# A nanobody interface with 6-carboxy-5,6,7,8-tetrahydropterin synthase

The target was 6-carboxy-5,6,7,8-tetrahydropterin synthase from Gammaproteobacteria.

Target sequence: MYSIITKVTYEYAHRLMYHQGKCRHVHGHSGEVTVELTASVLNENGFVMDFNDIKTPLKQWINEHWDHAYLANRHDPLLPTLQANGMKIFIFDAEPSAEVMAAFLYWKINDFITRPEVRVKRVTVRETCTGSASYEPEHH

Starting nanobody, numbered sequentially rather than by an antibody scheme: QVQLQESGGGLVQAGGSLRLSCVASGRTFNLKDMVWFRQAPGKERKFVAAIYLGATFYAESVKGRFTISRDNAKNTVHLQMNSLKPEDTAVYYCHSFDEVTKEDYWGKGTQVTVSS

Here is the predicted structure of the unmutated complex.
Amino acid sequence: MYSIITKVTYEYAHRLMYHQGKCRHVHGHSGEVTVELTASVLNENGFVMDFNDIKTPLKQWINEHWDHAYLANRHDPLLPTLQANGMKIFIFDAEPSAEVMAAFLYWKINDFITRPEVRVKRVTVRETCTGSASYEPEHH
Amino acid sequence: QVQLQESGGGLVQAGGSLRLSCVASGRTFNLKDMVWFRQAPGKERKFVAAIYLGATFYAESVKGRFTISRDNAKNTVHLQMNSLKPEDTAVYYCHSFDEVTKEDYWGKGTQVTVSS
Repeated sequence: MYSIITKVTYEYAHRLMYHQGKCRHVHGHSGEVTVELTASVLNENGFVMDFNDIKTPLKQWINEHWDHAYLANRHDPLLPTLQANGMKIFIFDAEPSAEVMAAFLYWKINDFITRPEVRVKRVTVRETCTGSASYEPEHH
Repeated sequence: QVQLQESGGGLVQAGGSLRLSCVASGRTFNLKDMVWFRQAPGKERKFVAAIYLGATFYAESVKGRFTISRDNAKNTVHLQMNSLKPEDTAVYYCHSFDEVTKEDYWGKGTQVTVSS
């Protein structure tokens, strides 16, 4: 089993509406996503996968949807005001916690994989105020 | 121990609908997510939809057509499949992961066949 790790950074704001502490208020992070990919065999060039074949589409997706965006629960009462003012928004159907963000990117990155030998092992989202969360749905 | 059992598969015409269920039994309190996968004959198993911490996630191929939902009181996850296409034909498996024991659980699968 072979593995590689790639990272993408972005700037975002969110809030966790039901949080009992500071994260209930709108706040921002310089976020970092770390993606671990594995393969059972290497390709003809001796790679799990070319880093740019994953990093480029991931970076493009993040730049389009999350970078400089407000990540929001769909029930967030701030949404009508932010939408009316043309703010960049990405909507989740639950709290946009680091854990939910990691799971979302895991399944999103899974759509970018074009080689059947390559799998997403783990996605980790790092936040400056809350630490990091990882999503790894399968271990065996 | 946890057991997962799928139901609700069958034969349906293209454009039709099916509702799959996955019932979890046993020591289910440590299960963090519930995931639907599908496997067509001769192909690798592929992600369909997941529910985790109240959030839902979909493969692009099913987004807008399939809806995953969870009934925590019954330890059941549903997959509502609308606007079915022949390419949706597969065995559908549910999966969950126990965060404490670090064990994966798989159902036996339920067949969905979409005729043209």

Every effect described here was computed from predicted structures, and nothing was measured.

## CDR1 and CDR2

The first variant changed the binder's Asn30 to Gly in CDR1 and was predicted to be highly deleterious. Asn30 had no steady contact with the target, yet without it the nanobody could not be placed reliably. The contacts did not explain this, although glycine may have loosened the loop.

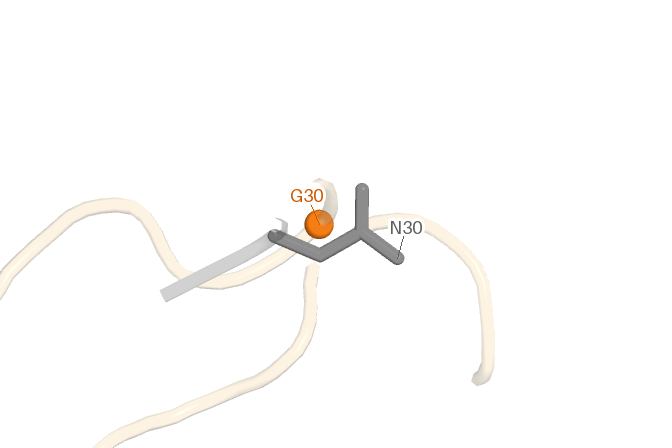
Asn30 to Gly, with the old side chain gray and the new orange; target residues, blue in other close-ups, are too distant to appear. Here and below, any dashes link polar atoms that lie close in one sampled model; the text goes by what most predictions agree on, which may be fewer bonds.

Changing Val35 to Thr, also in CDR1, was expected to hurt badly. Valine had rested against the target's Trp107, whereas the variant had no dependable binding orientation. Threonine nearly matches valine in shape, so a hydroxyl was probably a poor substitute for a methyl beside the indole ring.

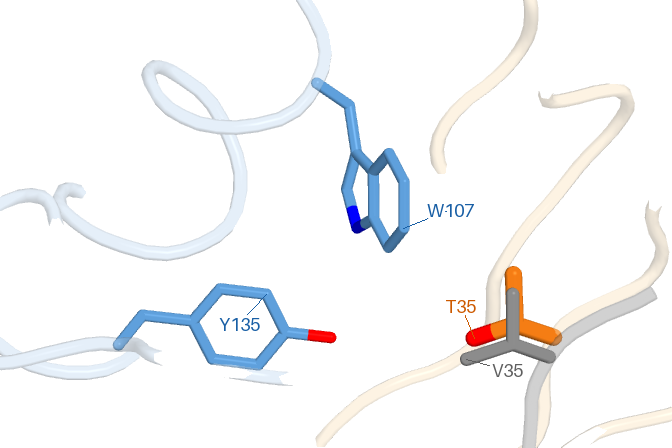
Val35 to Thr beside the target's Trp107 and Tyr135.

With Phe57 to Val in CDR2, the modelled interaction got weaker. The ring had covered Ala103, Phe104 and Trp107 on a target helix. Valine reached the target's Lys108 but lost Ala103, and neighbouring CDR2 residues lost contacts with the target's Glu99 and Val100. The broad ring apparently helped seat the whole loop.

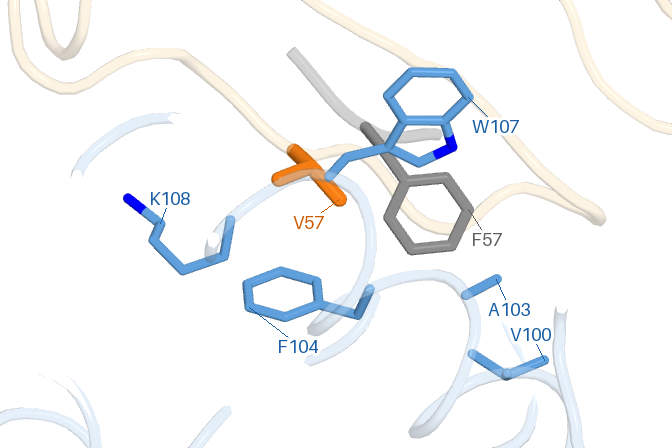
Phe57 to Val with the target's Ala103, Phe104, Trp107 and Lys108.

Pairing Tyr52 to Phe in CDR2 with Asp104 to Asn in CDR3 was predicted to be neutral, and neither change was kept. Phenylalanine retained the packing against the target's Glu99, Ala103 and Tyr135, suggesting that the hydroxyl was dispensable there. Asn104 exchanged a hydrogen bond to the backbone of the target's His139 for contact with the adjacent Glu138. Offsetting effects could not be excluded.

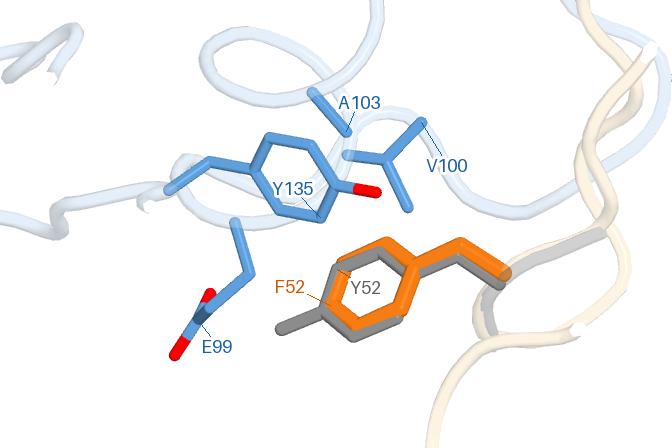
Tyr52 to Phe among the target's Glu99, Val100, Ala103 and Tyr135.

A variant carrying Ala55 to Arg in CDR2 was predicted to bind far more weakly. Alanine had sat against the target's Val100, and with arginine no convincing complex emerged. Despite acidic target residues nearby, the site probably lacked room for a long, charged side chain.

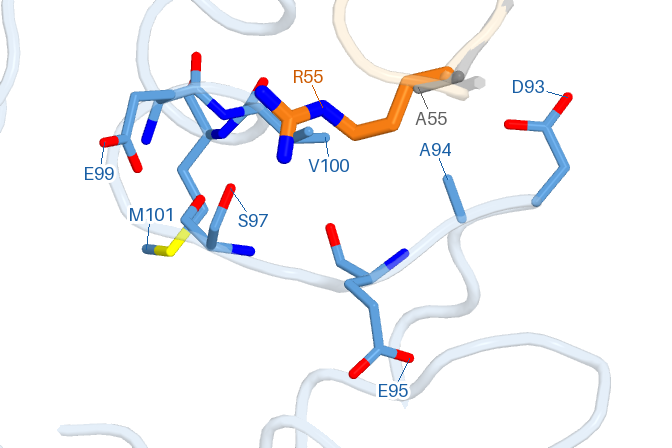
Ala55 to Arg, laid onto the baseline pose, near the target's Asp93, Glu95, Glu99 and Val100.

Back in CDR1, Val35 to Ala was predicted to be very harmful. The binding mode became uncertain, plausibly because alanine lacked the two methyl groups with which valine had met the target's Trp107.

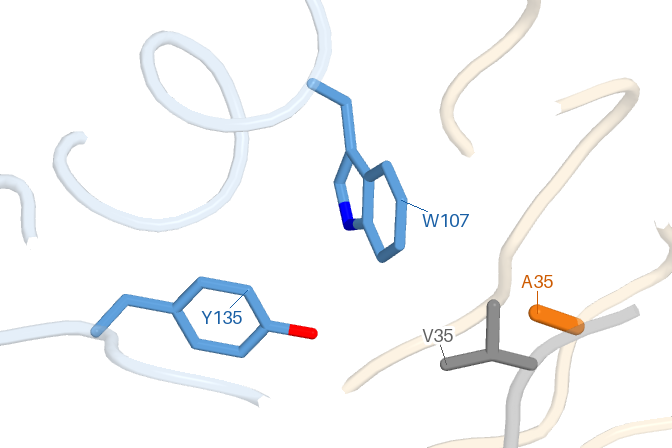
Val35 to Ala with the target's Trp107 and Tyr135.

Changing Val35 to Leu made the modelled interaction much weaker. Leucine preserved the nonpolar character but gave no reliable arrangement on the target. With polar, smaller and larger replacements all disfavored, the space beside the target's Trp107 appeared to select for both shape and hydrophobicity.

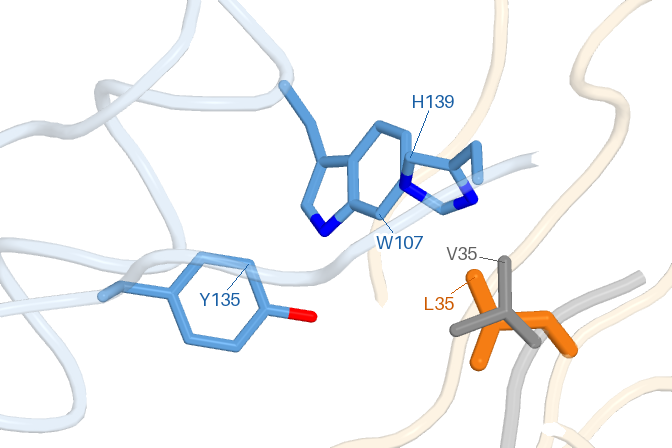
Val35 to Leu near the target's Trp107, Tyr135 and His139.

## CDR2 and the rim of the interface

Two CDR2 changes, Ala50 to Gly and Thr56 to Ser, were together expected to hurt severely. In the baseline, Ala50 lay against the target's Trp107 and Thr56 hydrogen-bonded to the target's Asp93. The variant, shorter by a methyl group at each site, had no well-defined placement. This result alone could not separate the two effects.

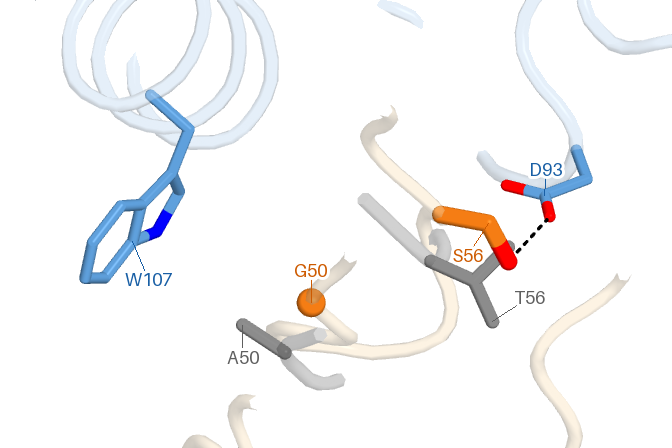
Ala50 to Gly and Thr56 to Ser with the target's Trp107 and Asp93.

In CDR3, Glu103 to Thr was predicted to be deleterious. Neither residue made steady contact with the target. In the binder's framework, Arg45 gained a salt bridge to the target's Glu138, while Phe37 lost contact with the target's Trp107. The effect therefore seemed indirect.

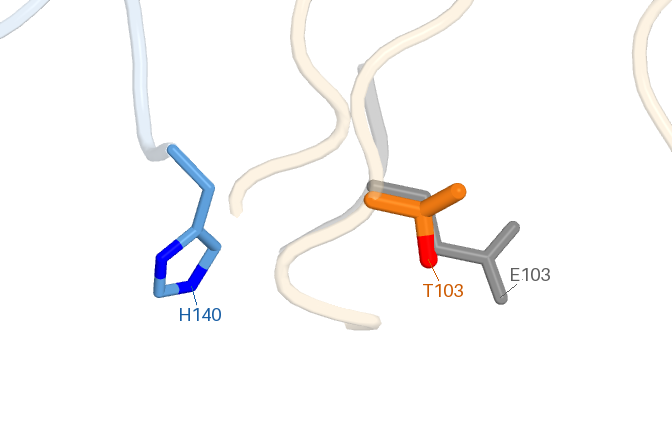
Glu103 to Thr near the target's His140.

Made alone, Thr56 to Ser weakened the modelled interaction. Serine kept both the backbone and side-chain hydrogen bonds to the target's Asp93 but lost the packing against it, suggesting a role for threonine's methyl. The penalty was smaller than for the earlier pair, implying that Ala50 to Gly had added to that loss.

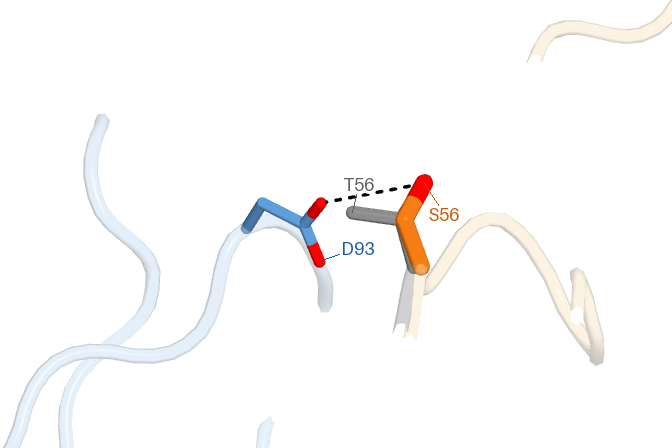
Thr56 to Ser beside the target's Asp93.

The combination of Gly54 to Leu in CDR2 and Phe97 to Leu in CDR3 was predicted to be very harmful. Gly54 had grazed the target's Asp93 and Ala94, and Phe97 had leaned on the target's His139. No trustworthy pose remained. Leucine may have crowded or strained CDR2, but neither change was examined separately.

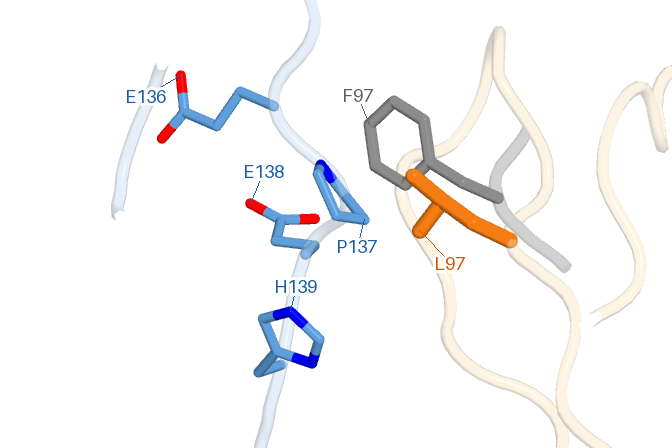
Phe97 to Leu alongside target residues Glu136 through His139.

The CDR1 change Phe29 to Ser was predicted to be beneficial, and this variant replaced the starting design as the baseline. Neither side chain engaged the target steadily, and no contacts shifted elsewhere, so the interface offered no explanation.

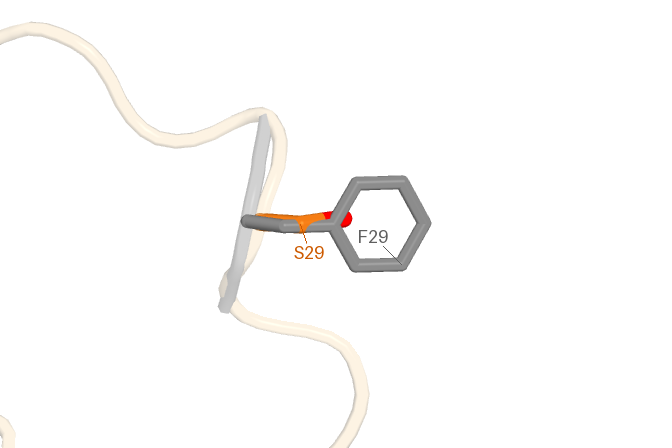
Phe29 to Ser, with no target residue near enough to draw.

## Around the target's C-terminal strand and tail

With Asp33 to Ser in CDR1 and Ala59 to Arg in CDR2, the nanobody was predicted to bind more tightly, and both changes joined the baseline. Ser33 kept a hydrogen bond to the target's Tyr135 and added packing against it, while Arg59, like alanine, only brushed the target's Asp111. The binder's Phe97 also gained contacts with the target's Pro137 and Glu138. A small, neutral residue may have fitted better beside Tyr135, but the credit belonged to the pair.

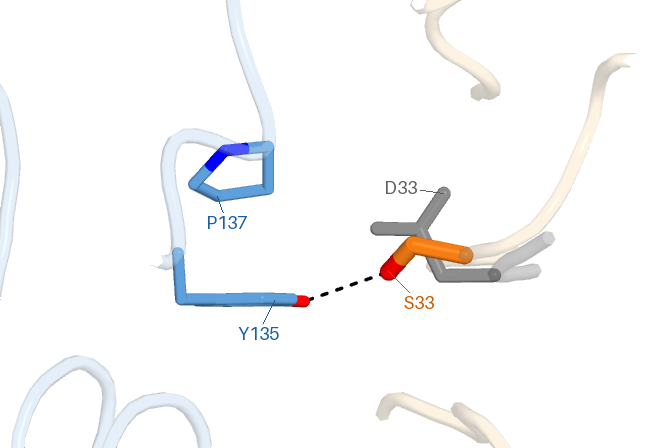
Asp33 to Ser with the target's Tyr135 and Pro137.

Changing Phe97 to Gly in CDR3 was expected to help, and it was carried forward. The ring had lain across the target's Pro137, Glu138 and His139, a stretch that glycine scarcely reached. In exchange, the binder's Asp98 formed a backbone hydrogen bond to His139, its Lys102 packed against the same residue, and its Asp104 bonded to the backbone of the target's His140. Removing the ring apparently let the tail settle against the rest of CDR3.

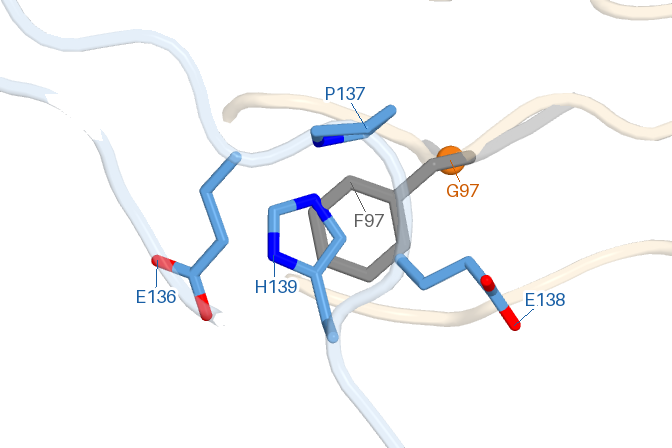
Phe97 to Gly alongside target residues Glu136 through His139.

Nearby in CDR3, His95 to Arg was predicted to be harmful relative to this new baseline. Arginine kept histidine's packing against the target's Glu138 and added a salt bridge to it, plus a hydrogen bond to the backbone of the target's Pro137. However, the binder's Asp98 and Trp106 lost their contacts with the tail, which may have outweighed the gains.

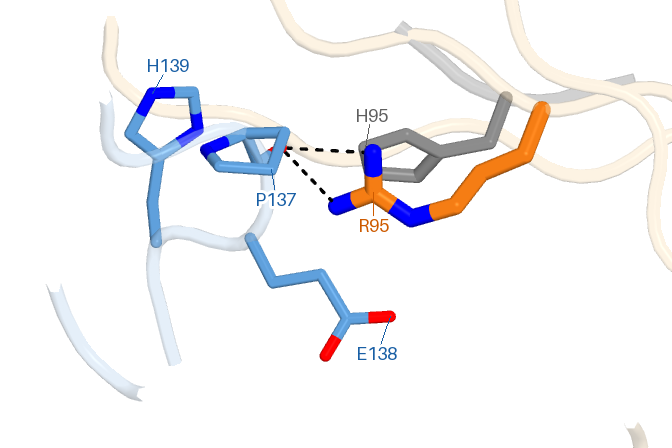
His95 to Arg beside the target's Pro137, Glu138 and His139.

After the binder's Asp104 was changed to Thr, the modelled interaction got weaker. Aspartate had packed against the target's Glu138 and His139 and hydrogen-bonded to the backbone at His139 and His140. Threonine made only glancing contact, and the binder's His95, Asp98 and Trp106 also lost interactions with the tail. The carboxylate probably helped hold that segment in place.

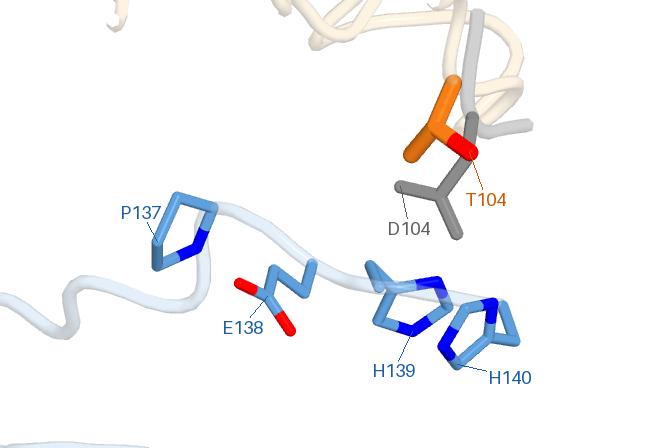
Asp104 to Thr with target residues Pro137 through His140.

In CDR2, Tyr52 to Leu was expected to hurt. Leucine still met the target's Tyr135 but no longer its Glu99 or Ala103, and the binder's Leu53 also lost Glu99. Since phenylalanine had earlier kept all three of tyrosine's partners, an aromatic ring seemed necessary to span helix and strand.

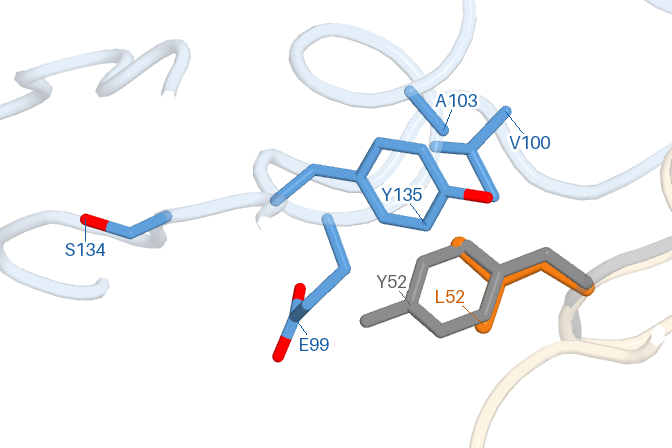
Tyr52 to Leu among the target's Glu99, Ala103 and Tyr135.

## The interface as a whole

The best design carried Phe29 to Ser, Asp33 to Ser, Ala59 to Arg and Phe97 to Gly, and was predicted to bind far more tightly than the starting nanobody, with a confidently modelled interface.

Final sequence: QVQLQESGGGLVQAGGSLRLSCVASGRTSNLKSMVWFRQAPGKERKFVAAIYLGATFYRESVKGRFTISRDNAKNTVHLQMNSLKPEDTAVYYCHSGDEVTKEDYWGKGTQVTVSS

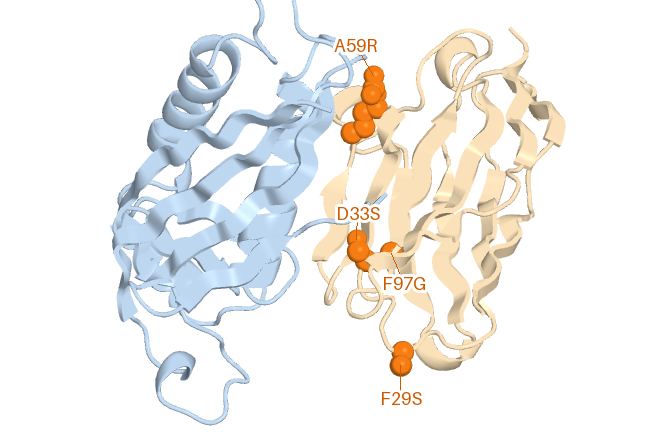
The final complex, with the target pale blue, the binder pale orange and the side chains that differ from the start as orange spheres.

The predictions favored a closely fitted nonpolar surface over the target's Trp107, supplied by the binder's Val35, Phe47, Ala50 and Phe57. Along the same helix, they favored aromatic rings at binder positions 52 and 57 and a small residue at 55. Threonine was preferred to serine at binder position 56, against the target's Asp93.

At the target's tail, they favored glycine at binder position 97, with His95 packing alongside and Asp104 accepting hydrogen bonds from the target's backbone. The binder's Ser33, against the target's Tyr135, was favored jointly with its Arg59. In CDR1, Ser29 and Asn30 were preferred without any steady contact.

The changes to avoid, on these predictions, were altering the size or polarity of the binder's Val35, putting arginine at 55, replacing the rings at 52 or 57 with aliphatic side chains, and gaining a salt bridge at the expense of CDR3's existing contacts with the tail.